# Designing an antibody Fv against an IrrE N-terminal-like domain-containing protein

The starting design is an antibody Fv modelled on a largely helical surface of its target, a bacterial IrrE N-terminal-like domain-containing protein.

Target sequence: MDQKYLLQAFEDLVQKLSIDLRYEKGDFSGGLCQMPNKTVLIINSKLPLEQKIRLIARELSHLKLNHIYIRPALRELIAEANRGN

Starting Fv: VH: QVQLVESGGGVVQPGRSLRLSCAASGFTVKDYSMHWVRQAPGKGLEWVAVITRYLSSTYYTDSVKGRFTISRDNSKNTLYLQMNTLRAEDTAVYYCARDLLTVGEEAYSYMDVWGKGTTVTVSS VL: DIQMTQSPSSLSASVGDRVTITCRASQSIGTNLNWYQQKPGKAPKLLIYAASSLASGVPSRFSGSGSGTDFTLTISSLQPEDFATYYCQQSLRYPLTFGGGTKVEIK

A model of the two together, with the target as the first chain:
Amino acid sequence: MDQKYLLQAFEDLVQKLSIDLRYEKGDFSGGLCQMPNKTVLIINSKLPLEQKIRLIARELSHLKLNHIYIRPALRELIAEANRGN
Amino acid sequence: QVQLVESGGGVVQPGRSLRLSCAASGFTVKDYSMHWVRQAPGKGLEWVAVITRYLSSTYYTDSVKGRFTISRDNSKNTLYLQMNTLRAEDTAVYYCARDLLTVGEEAYSYMDVWGKGTTVTVSS
Amino acid sequence: DIQMTQSPSSLSASVGDRVTITCRASQSIGTNLNWYQQKPGKAPKLLIYAASSLASGVPSRFSGSGSGTDFTLTISSLQPEDFATYYCQQSLRYPLTFGGGTKVEIK
């Protein structure tokens, strides 16, 4: 599976969930942040492609997502991240 | 036909190394998460290691961390378990297994295809 | 780690009996629970996945139930070929863990 394809698919999913996706630079990896009126996913833009995918999968693994359609590959990655937590 | 065949088991002294192989046919190893599971004589099943489908992440049971390495060679359609610094408690039949995923509202994981096993005996 | 406790560790039953095997997880695993059958000298064989889904080619006398921490494998009418050891296994988190097994003997 092409990792660029997986990252794009995760970015589309994040938007479908109404999560504000932001790429920032800094001495951090990233994560979900709860703001007063929105949820934001912040990702260090300098992370390798694979690490961006792992971060998104891990953060989404903490959400209840059973009520929406998610591409099978993304469901697999989210479940795998949960098992590794 | 989907099949897994393990090889490389044997009798070795403590501290030595062995490499187990698991040859797959009827499917592509790279397209599935793959596991090693062992069973000591007269005992139950113990999960040992996994290599995951998409990102090839590896995880191990605590008693083998730092000593065992799971890997695969996609050109040979073969899964491996490199076992270093073997101990008496590693004595077991070693099975490889394919992880089949069923996706609905959640992703469910289970080992649907198992090899016949290969025996590792560690004794002095 | 998630510990899986099976009971009983062994049982004897007659052909035609209804057999029930239980499995308890040390924390909630939802329906991430599989059942395997293993006959002497053979590899394990998948029976049930996702707590209650019957694997392909498995006879309908096998059924699974439960969610959370308590799970049951039922054999509705025991057959001579069901002499085996049965294992539950959680698939929620690594390390994956099996129950201690239940040996079913037919008398």

Residues are numbered sequentially along each chain, not by an antibody scheme. Heavy-chain CDR-H2 lies against target Arg54 and the helix bearing Glu76, Leu77 and Glu80. CDR-H3 reaches target Asn66, Pro72, Arg75 and Glu76, while light-chain CDR-L3 meets target Asn82 and Arg83.

Structures and outcomes are all computed rather than measured, with each effect drawn from a comparison of predicted interfaces. Every mutant is made from, and judged against, the best design so far, called the incumbent.

## 1. Heavy-chain p.Thr52Lys

The CDR-H2 change p.Thr52Lys is predicted to weaken binding greatly. Threonine rests against target Glu80, whereas with lysine the complex cannot be modelled reliably. A positive charge might seem a natural partner for glutamate, but the long side chain may not fit here.

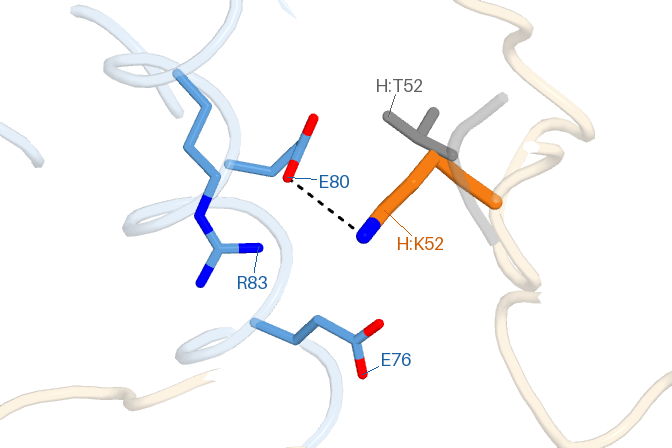
Heavy-chain p.Thr52Lys, with the old side chain in gray, the new one in orange, and target Glu76, Glu80 and Arg83 in blue. In every panel, a dashed line is a polar contact in that particular model; the description keeps to bonds found in a majority of the models.

## 2. Heavy-chain p.Thr52Ser, p.Arg53Leu and p.Ser57Asp

With p.Thr52Ser, p.Arg53Leu and p.Ser57Asp in CDR-H2, predicted affinity falls steeply. The original residues respectively touch target Glu80, form a salt bridge with Glu76 and hydrogen-bond to Arg54. The mutant has no dependable placement. Leucine cannot make that salt bridge, a plausible cause, although the three changes cannot be separated.

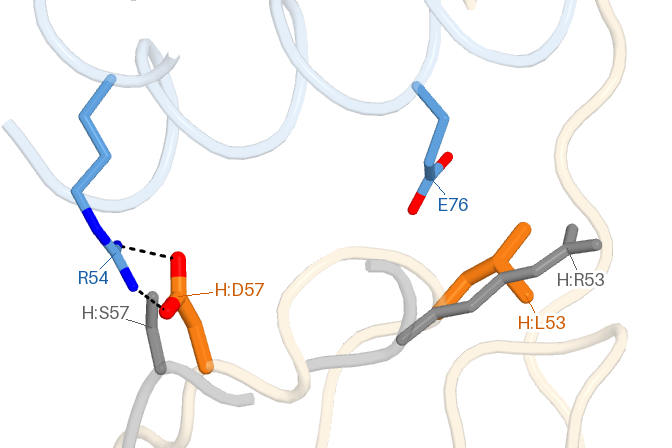
Heavy-chain p.Ser57Asp and p.Arg53Leu with target Arg54 and Glu76.

## 3. Heavy-chain p.Leu101His

The CDR-H3 mutant p.Leu101His outperforms the incumbent in silico and takes its place. Both side chains lie against target Glu76, so the contacts do not explain the gain. A polar ring may simply be a better neighbour for a carboxylate than a hydrocarbon is.

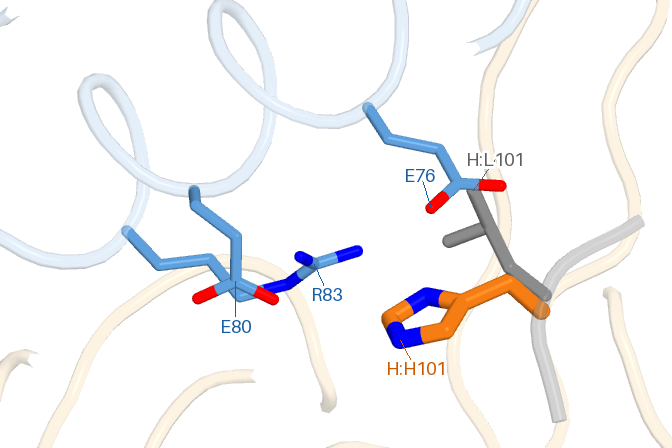
Heavy-chain p.Leu101His with target Glu76, Glu80 and Arg83.

## 4. Heavy-chain p.Tyr108Lys

The modelled interface deteriorates with p.Tyr108Lys in CDR-H3. Tyrosine only grazes target Arg83, and lysine finds no lasting partner. Elsewhere on the heavy chain, Tyr54 and Gly104 lose their hydrogen bonds to target Glu76 and Arg75, respectively, and Val103 leaves Glu76. The ring may therefore help shape the binding loops.

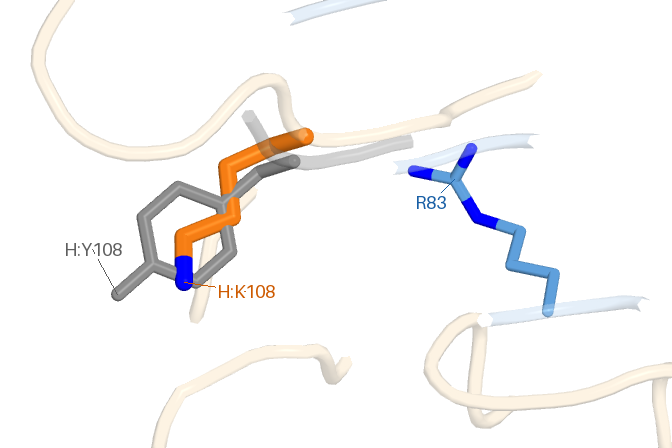
Heavy-chain p.Tyr108Lys with target Arg83.

## 5. Light-chain p.Ser91Arg

In CDR-L3, p.Ser91Arg is predicted to weaken binding. The backbone hydrogen bond to target Arg83 survives, but the new side chain brings a positive charge close to that arginine, and repulsion is the likely cost. Heavy-chain Val103 also loses touch with target Glu76.

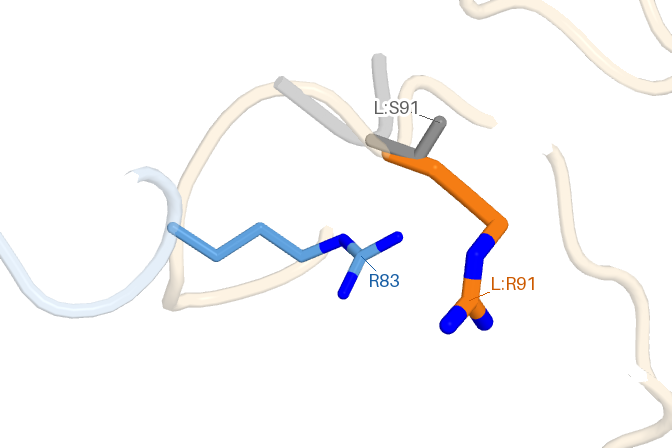
Light-chain p.Ser91Arg with target Arg83.

## 6. Heavy-chain p.Tyr54Thr and p.Tyr59Phe, light-chain p.Leu92Val

The mutant combining heavy-chain p.Tyr54Thr and p.Tyr59Phe with light-chain p.Leu92Val underperforms in silico. Tyr54 covers target Ala73, Glu76 and Leu77 and hydrogen-bonds to Glu76. The smaller threonine gives up both Ala73 and the hydrogen bond.

Heavy-chain Phe59 still meets target Gly84, and light-chain Val92 stays at the fringe of target Asn82 and Arg83. Position 54 is thus the likeliest culprit, though it is not isolated.

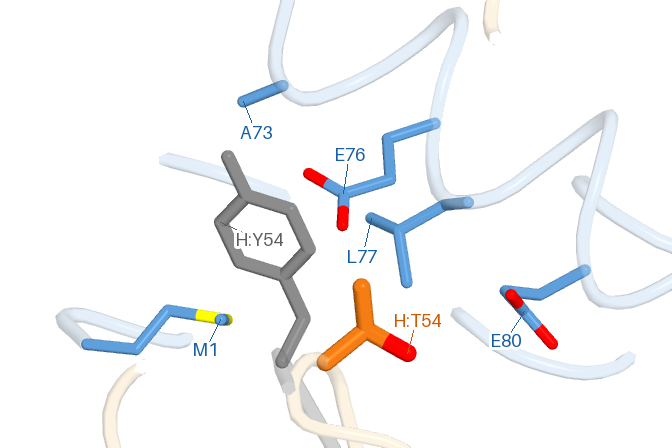
Heavy-chain p.Tyr54Thr with target Met1, Ala73, Glu76, Leu77 and Glu80.

## 7. Heavy-chain p.Arg53Tyr

Predicted affinity falls sharply with p.Arg53Tyr alone. Arginine pairs with target Glu76, which a neutral ring cannot do ionically, and no trustworthy complex emerges. Together with mutant 2, this suggests that the salt bridge anchors CDR-H2.

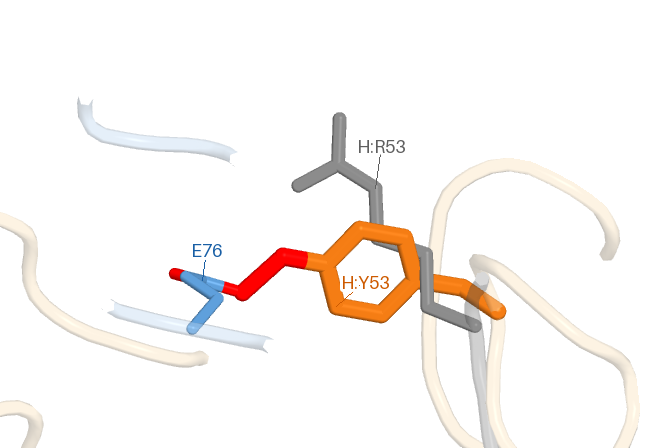
Heavy-chain p.Arg53Tyr with target Glu76.

## 8. Heavy-chain p.Tyr54Gln

The modelled interface deteriorates under p.Tyr54Gln. Like threonine, glutamine keeps target Glu76 and Leu77 but neither reaches Ala73 nor hydrogen-bonds to Glu76. Light-chain Arg93 gains contact with target Arg83, without making up the loss. A flexible amide is probably a poor cover for the nonpolar patch at target Ala73 and Leu77.

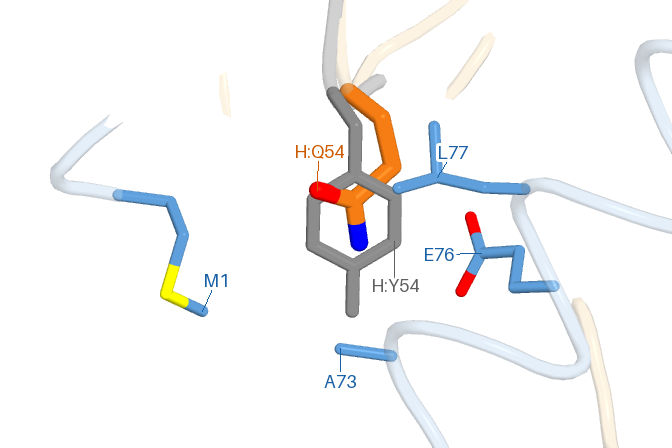
Heavy-chain p.Tyr54Gln with target Met1, Ala73, Glu76 and Leu77.

## 9. Heavy-chain p.Ser57Leu and p.Tyr59Pro, light-chain p.Tyr94Phe

Heavy-chain p.Ser57Leu and p.Tyr59Pro plus light-chain p.Tyr94Phe are predicted to weaken binding substantially. Leu57 touches target Arg54 without serine's hydrogen bond, and Pro59 leaves target Gly84. Phe94 keeps its hold on target Arg83 but lacks the hydroxyl that bonded to Glu80.

Heavy-chain residues 52, 54 and 55 pick up hydrogen bonds to target Glu80, while Gly104 and Ala107 let go of target Arg75. The lost hydroxyls or a backbone distorted by proline could each contribute.

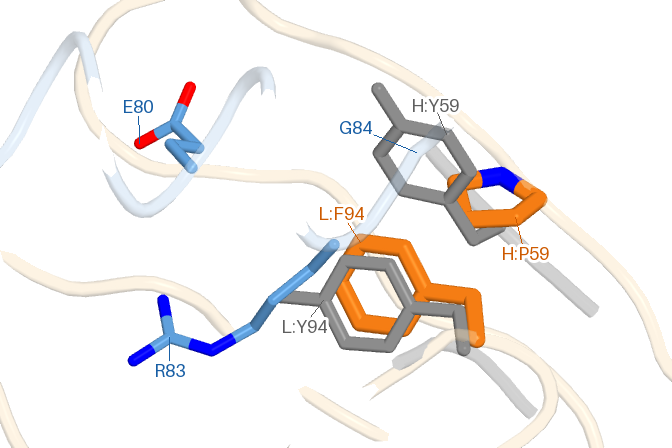
Light-chain p.Tyr94Phe and heavy-chain p.Tyr59Pro with target Glu80, Arg83 and Gly84.

## 10. Light-chain p.Leu92Lys and p.Arg93Lys

The CDR-L3 pair p.Leu92Lys and p.Arg93Lys is predicted to strengthen binding, and both enter the incumbent. Position 92 remains peripheral. Lys93 keeps arginine's hydrogen bond to the backbone of target Asn82, drops the other bond to that residue, and settles against Asn82 and Arg83. Heavy-chain Ala107 also gains contact with target Glu76. A closer fit may account for the gain, but neither lysine can be credited alone.

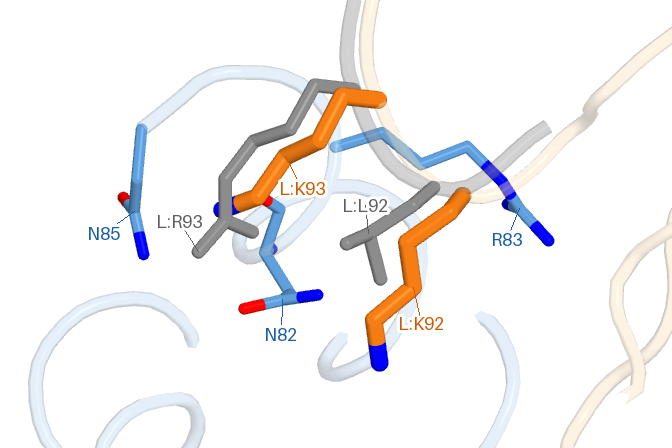
Light-chain p.Arg93Lys and p.Leu92Lys with target Asn82, Arg83 and Asn85.

## 11. Heavy-chain p.Ser109Arg

The CDR-H3 mutant p.Ser109Arg underperforms by a wide margin in silico. Serine merely brushes target Arg83. Arginine forms salt bridges with target Glu76 and Glu80, but also crowds the positive Arg83. The Fv moves on the target, pulling heavy-chain Thr52 off Glu80 and Val103 off Arg75 and Glu76. The new ion pairs apparently cost more in overall fit than they return.

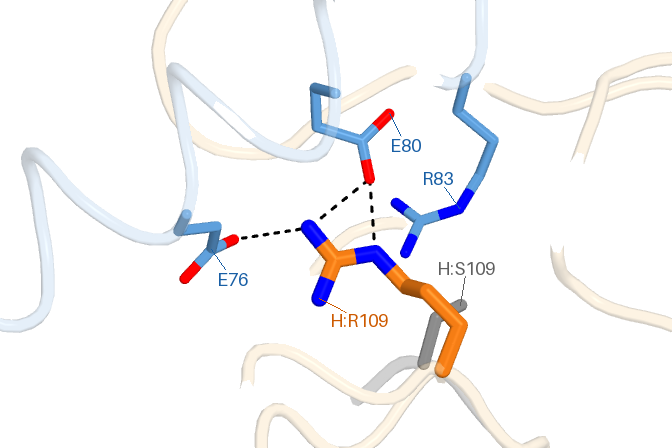
Heavy-chain p.Ser109Arg with target Glu76, Glu80 and Arg83.

## 12. Heavy-chain p.Leu55Arg, p.Tyr59Gln and p.His101Trp

With p.Leu55Arg, p.Tyr59Gln and p.His101Trp, the modelled interface deteriorates severely. In the incumbent, Leu55 nestles against target Ile53, Arg54 and Leu77, Tyr59 meets target Gly84, and His101 meets target Glu76. The mutant's binding mode is too uncertain to read. Arginine in a partly hydrophobic site beside target Arg54 is one suspect, and tryptophan's bulk is another.

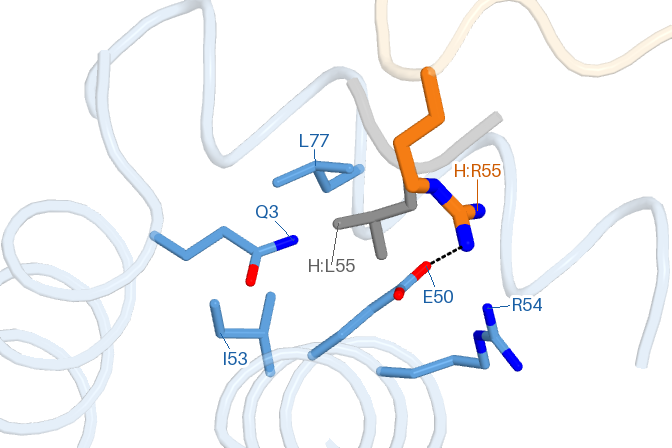
Heavy-chain p.Leu55Arg with target Gln3, Glu50, Ile53, Arg54 and Leu77.

## 13. Heavy-chain p.Arg53Lys

Predicted affinity is essentially unchanged by p.Arg53Lys, so the incumbent keeps arginine. Lysine preserves the salt bridge to target Glu76. Set beside the leucine and tyrosine mutants, this suggests that the position needs a positive charge more than arginine's particular shape.

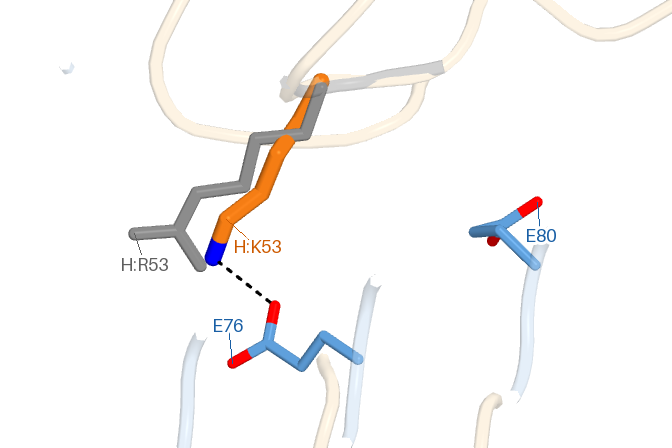
Heavy-chain p.Arg53Lys with target Glu76 and Glu80.

## 14. Heavy-chain p.Val29Ile

The CDR-H1 mutant p.Val29Ile performs on a par with the incumbent in silico and is not adopted. Neither residue makes sustained contact with the target, so an extra methylene here would be expected to matter little.

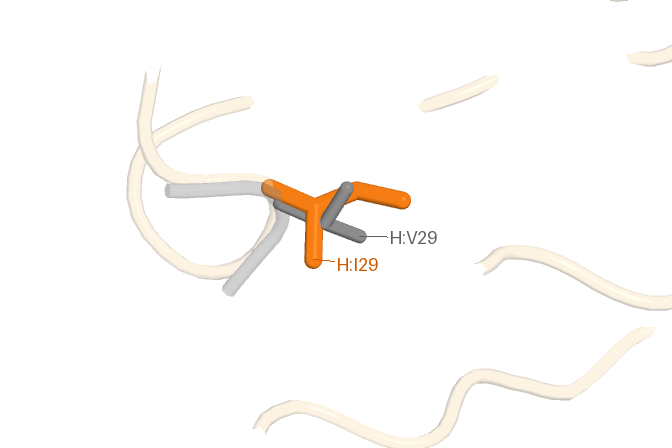
Heavy-chain p.Val29Ile, with no target residue near enough to draw.

## 15. Heavy-chain p.Tyr54Asn

Predicted affinity falls dramatically with p.Tyr54Asn. Asparagine retains only target Leu77, abandoning Ala73 and Glu76. Heavy-chain Leu55 also loses target Ile53, and Ala107 loses target Arg75. Asparagine is shorter than glutamine and fares worse, consistent with a need to fill this site.

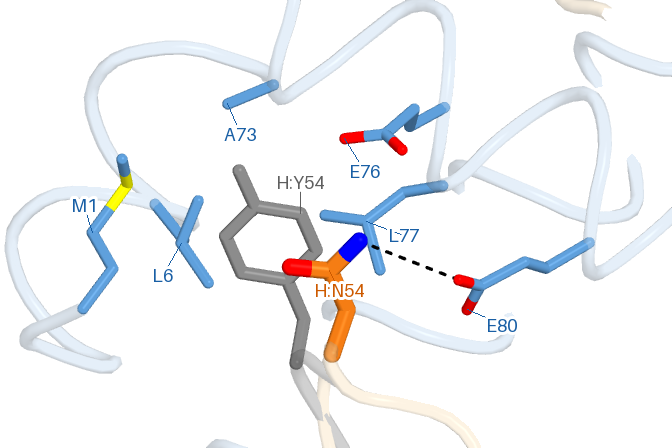
Heavy-chain p.Tyr54Asn with target Met1, Leu6, Ala73, Glu76, Leu77 and Glu80.

## 16. Heavy-chain p.Tyr54Leu and p.His101Thr, light-chain p.Ser91Glu

With heavy-chain p.Tyr54Leu and p.His101Thr and light-chain p.Ser91Glu, the modelled interface improves, and this mutant becomes the incumbent. Leu54 covers target Met1, Ala73, Glu76 and Leu77, suggesting that nonpolar coverage can stand in for tyrosine's hydrogen bond. Thr101 stays against target Glu76. Glu91 keeps the backbone bond to target Arg83 and adds a salt bridge, where arginine in mutant 5 placed a like charge.

On the heavy chain, Ser57 gains a hydrogen bond to target Glu80, and Leu55 reaches target Gln3 but loses its backbone bond to Arg54. Heavy-chain Val103 leaves target Glu76, as in several poorer mutants, so that contact seems dispensable. The credit cannot be divided among the three changes.

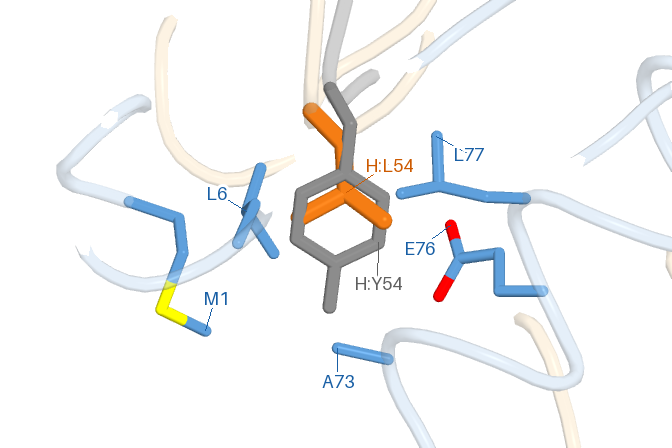
Heavy-chain p.Tyr54Leu with target Met1, Leu6, Ala73, Glu76 and Leu77.

## 17. Heavy-chain p.Leu55Tyr, p.Ser57Thr and p.Thr101Val

The mutant carrying p.Leu55Tyr, p.Ser57Thr and p.Thr101Val underperforms in silico. Tyr55 hydrogen-bonds to target Gln3 and reaches Glu50, but leaves Ile53 and Leu77. Thr57 keeps the bond to target Arg54 and loses the one to Glu80. Val101 still touches target Glu76, now without a hydroxyl.

Heavy-chain Leu54 also withdraws from target Met1 and Ala73. The lost hydrophobic contact may outweigh new backbone bonds from heavy-chain Ala107 to target Arg83 and light-chain Lys92 to target Asn82, though no single change is isolated.

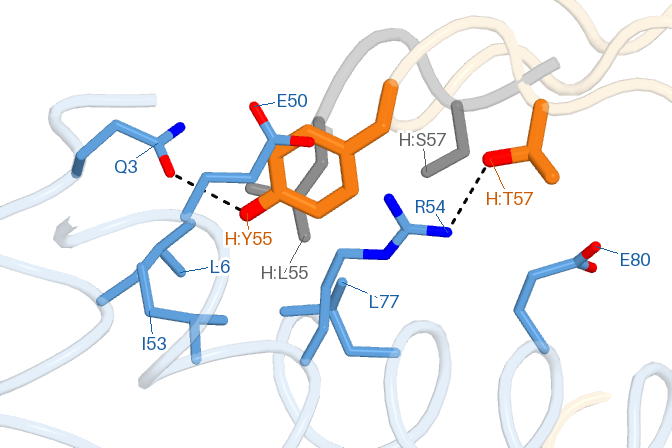
Heavy-chain p.Leu55Tyr and p.Ser57Thr with target Gln3, Leu6, Glu50, Ile53, Arg54, Leu77 and Glu80.

## The resulting design

Mutant 16 is the best overall, with a confidently modelled interface and a predicted affinity far above that of the starting Fv. It carries heavy-chain p.Tyr54Leu and p.Leu101Thr (by way of histidine) and light-chain p.Ser91Glu, p.Leu92Lys and p.Arg93Lys.

Final Fv: VH: QVQLVESGGGVVQPGRSLRLSCAASGFTVKDYSMHWVRQAPGKGLEWVAVITRLLSSTYYTDSVKGRFTISRDNSKNTLYLQMNTLRAEDTAVYYCARDLTTVGEEAYSYMDVWGKGTTVTVSS VL: DIQMTQSPSSLSASVGDRVTITCRASQSIGTNLNWYQQKPGKAPKLLIYAASSLASGVPSRFSGSGSGTDFTLTISSLQPEDFATYYCQQEKKYPLTFGGGTKVEIK

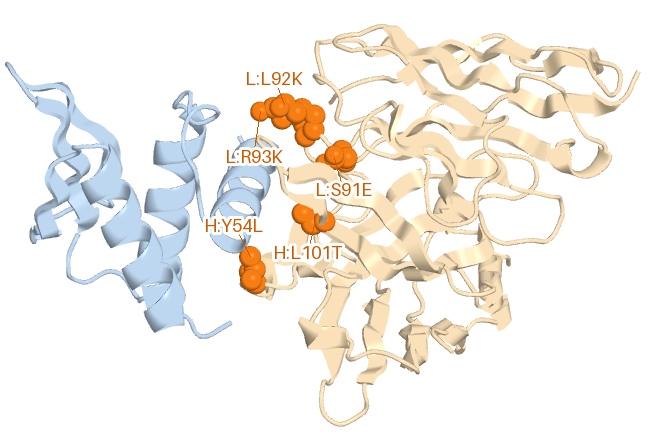
The final complex, with the target in pale blue, the Fv in pale orange and side chains that differ from the start as orange spheres.

## What this target wants from a binder

On the heavy chain, the predictions favor arginine or lysine at position 53 to pair with target Glu76. They favor sizeable, largely nonpolar side chains at 54 and 55, such as leucine, to cover target Ala73, Leu77 and Ile53. Positions 52 and 109 appear to need compact residues, and position 101 a polar one of modest size. The best design also keeps heavy-chain Ser57 and Tyr59 hydrogen-bonded to target Glu80, and the CDR-H3 backbone bonded to target Arg75.

On the light chain, the favored arrangement has glutamate at 91 facing target Arg83, lysines at 92 and 93 beside target Asn82, and Tyr94 against target Arg83. The evidence for the new residues here comes from combined changes.

The predictions argue against neutralizing heavy-chain position 53, putting threonine, glutamine or asparagine at 54, or swapping the ring at 108 for lysine. They also disfavor long basic side chains at heavy-chain 52 and 109 or light-chain 91, even where an acidic target residue lies within reach.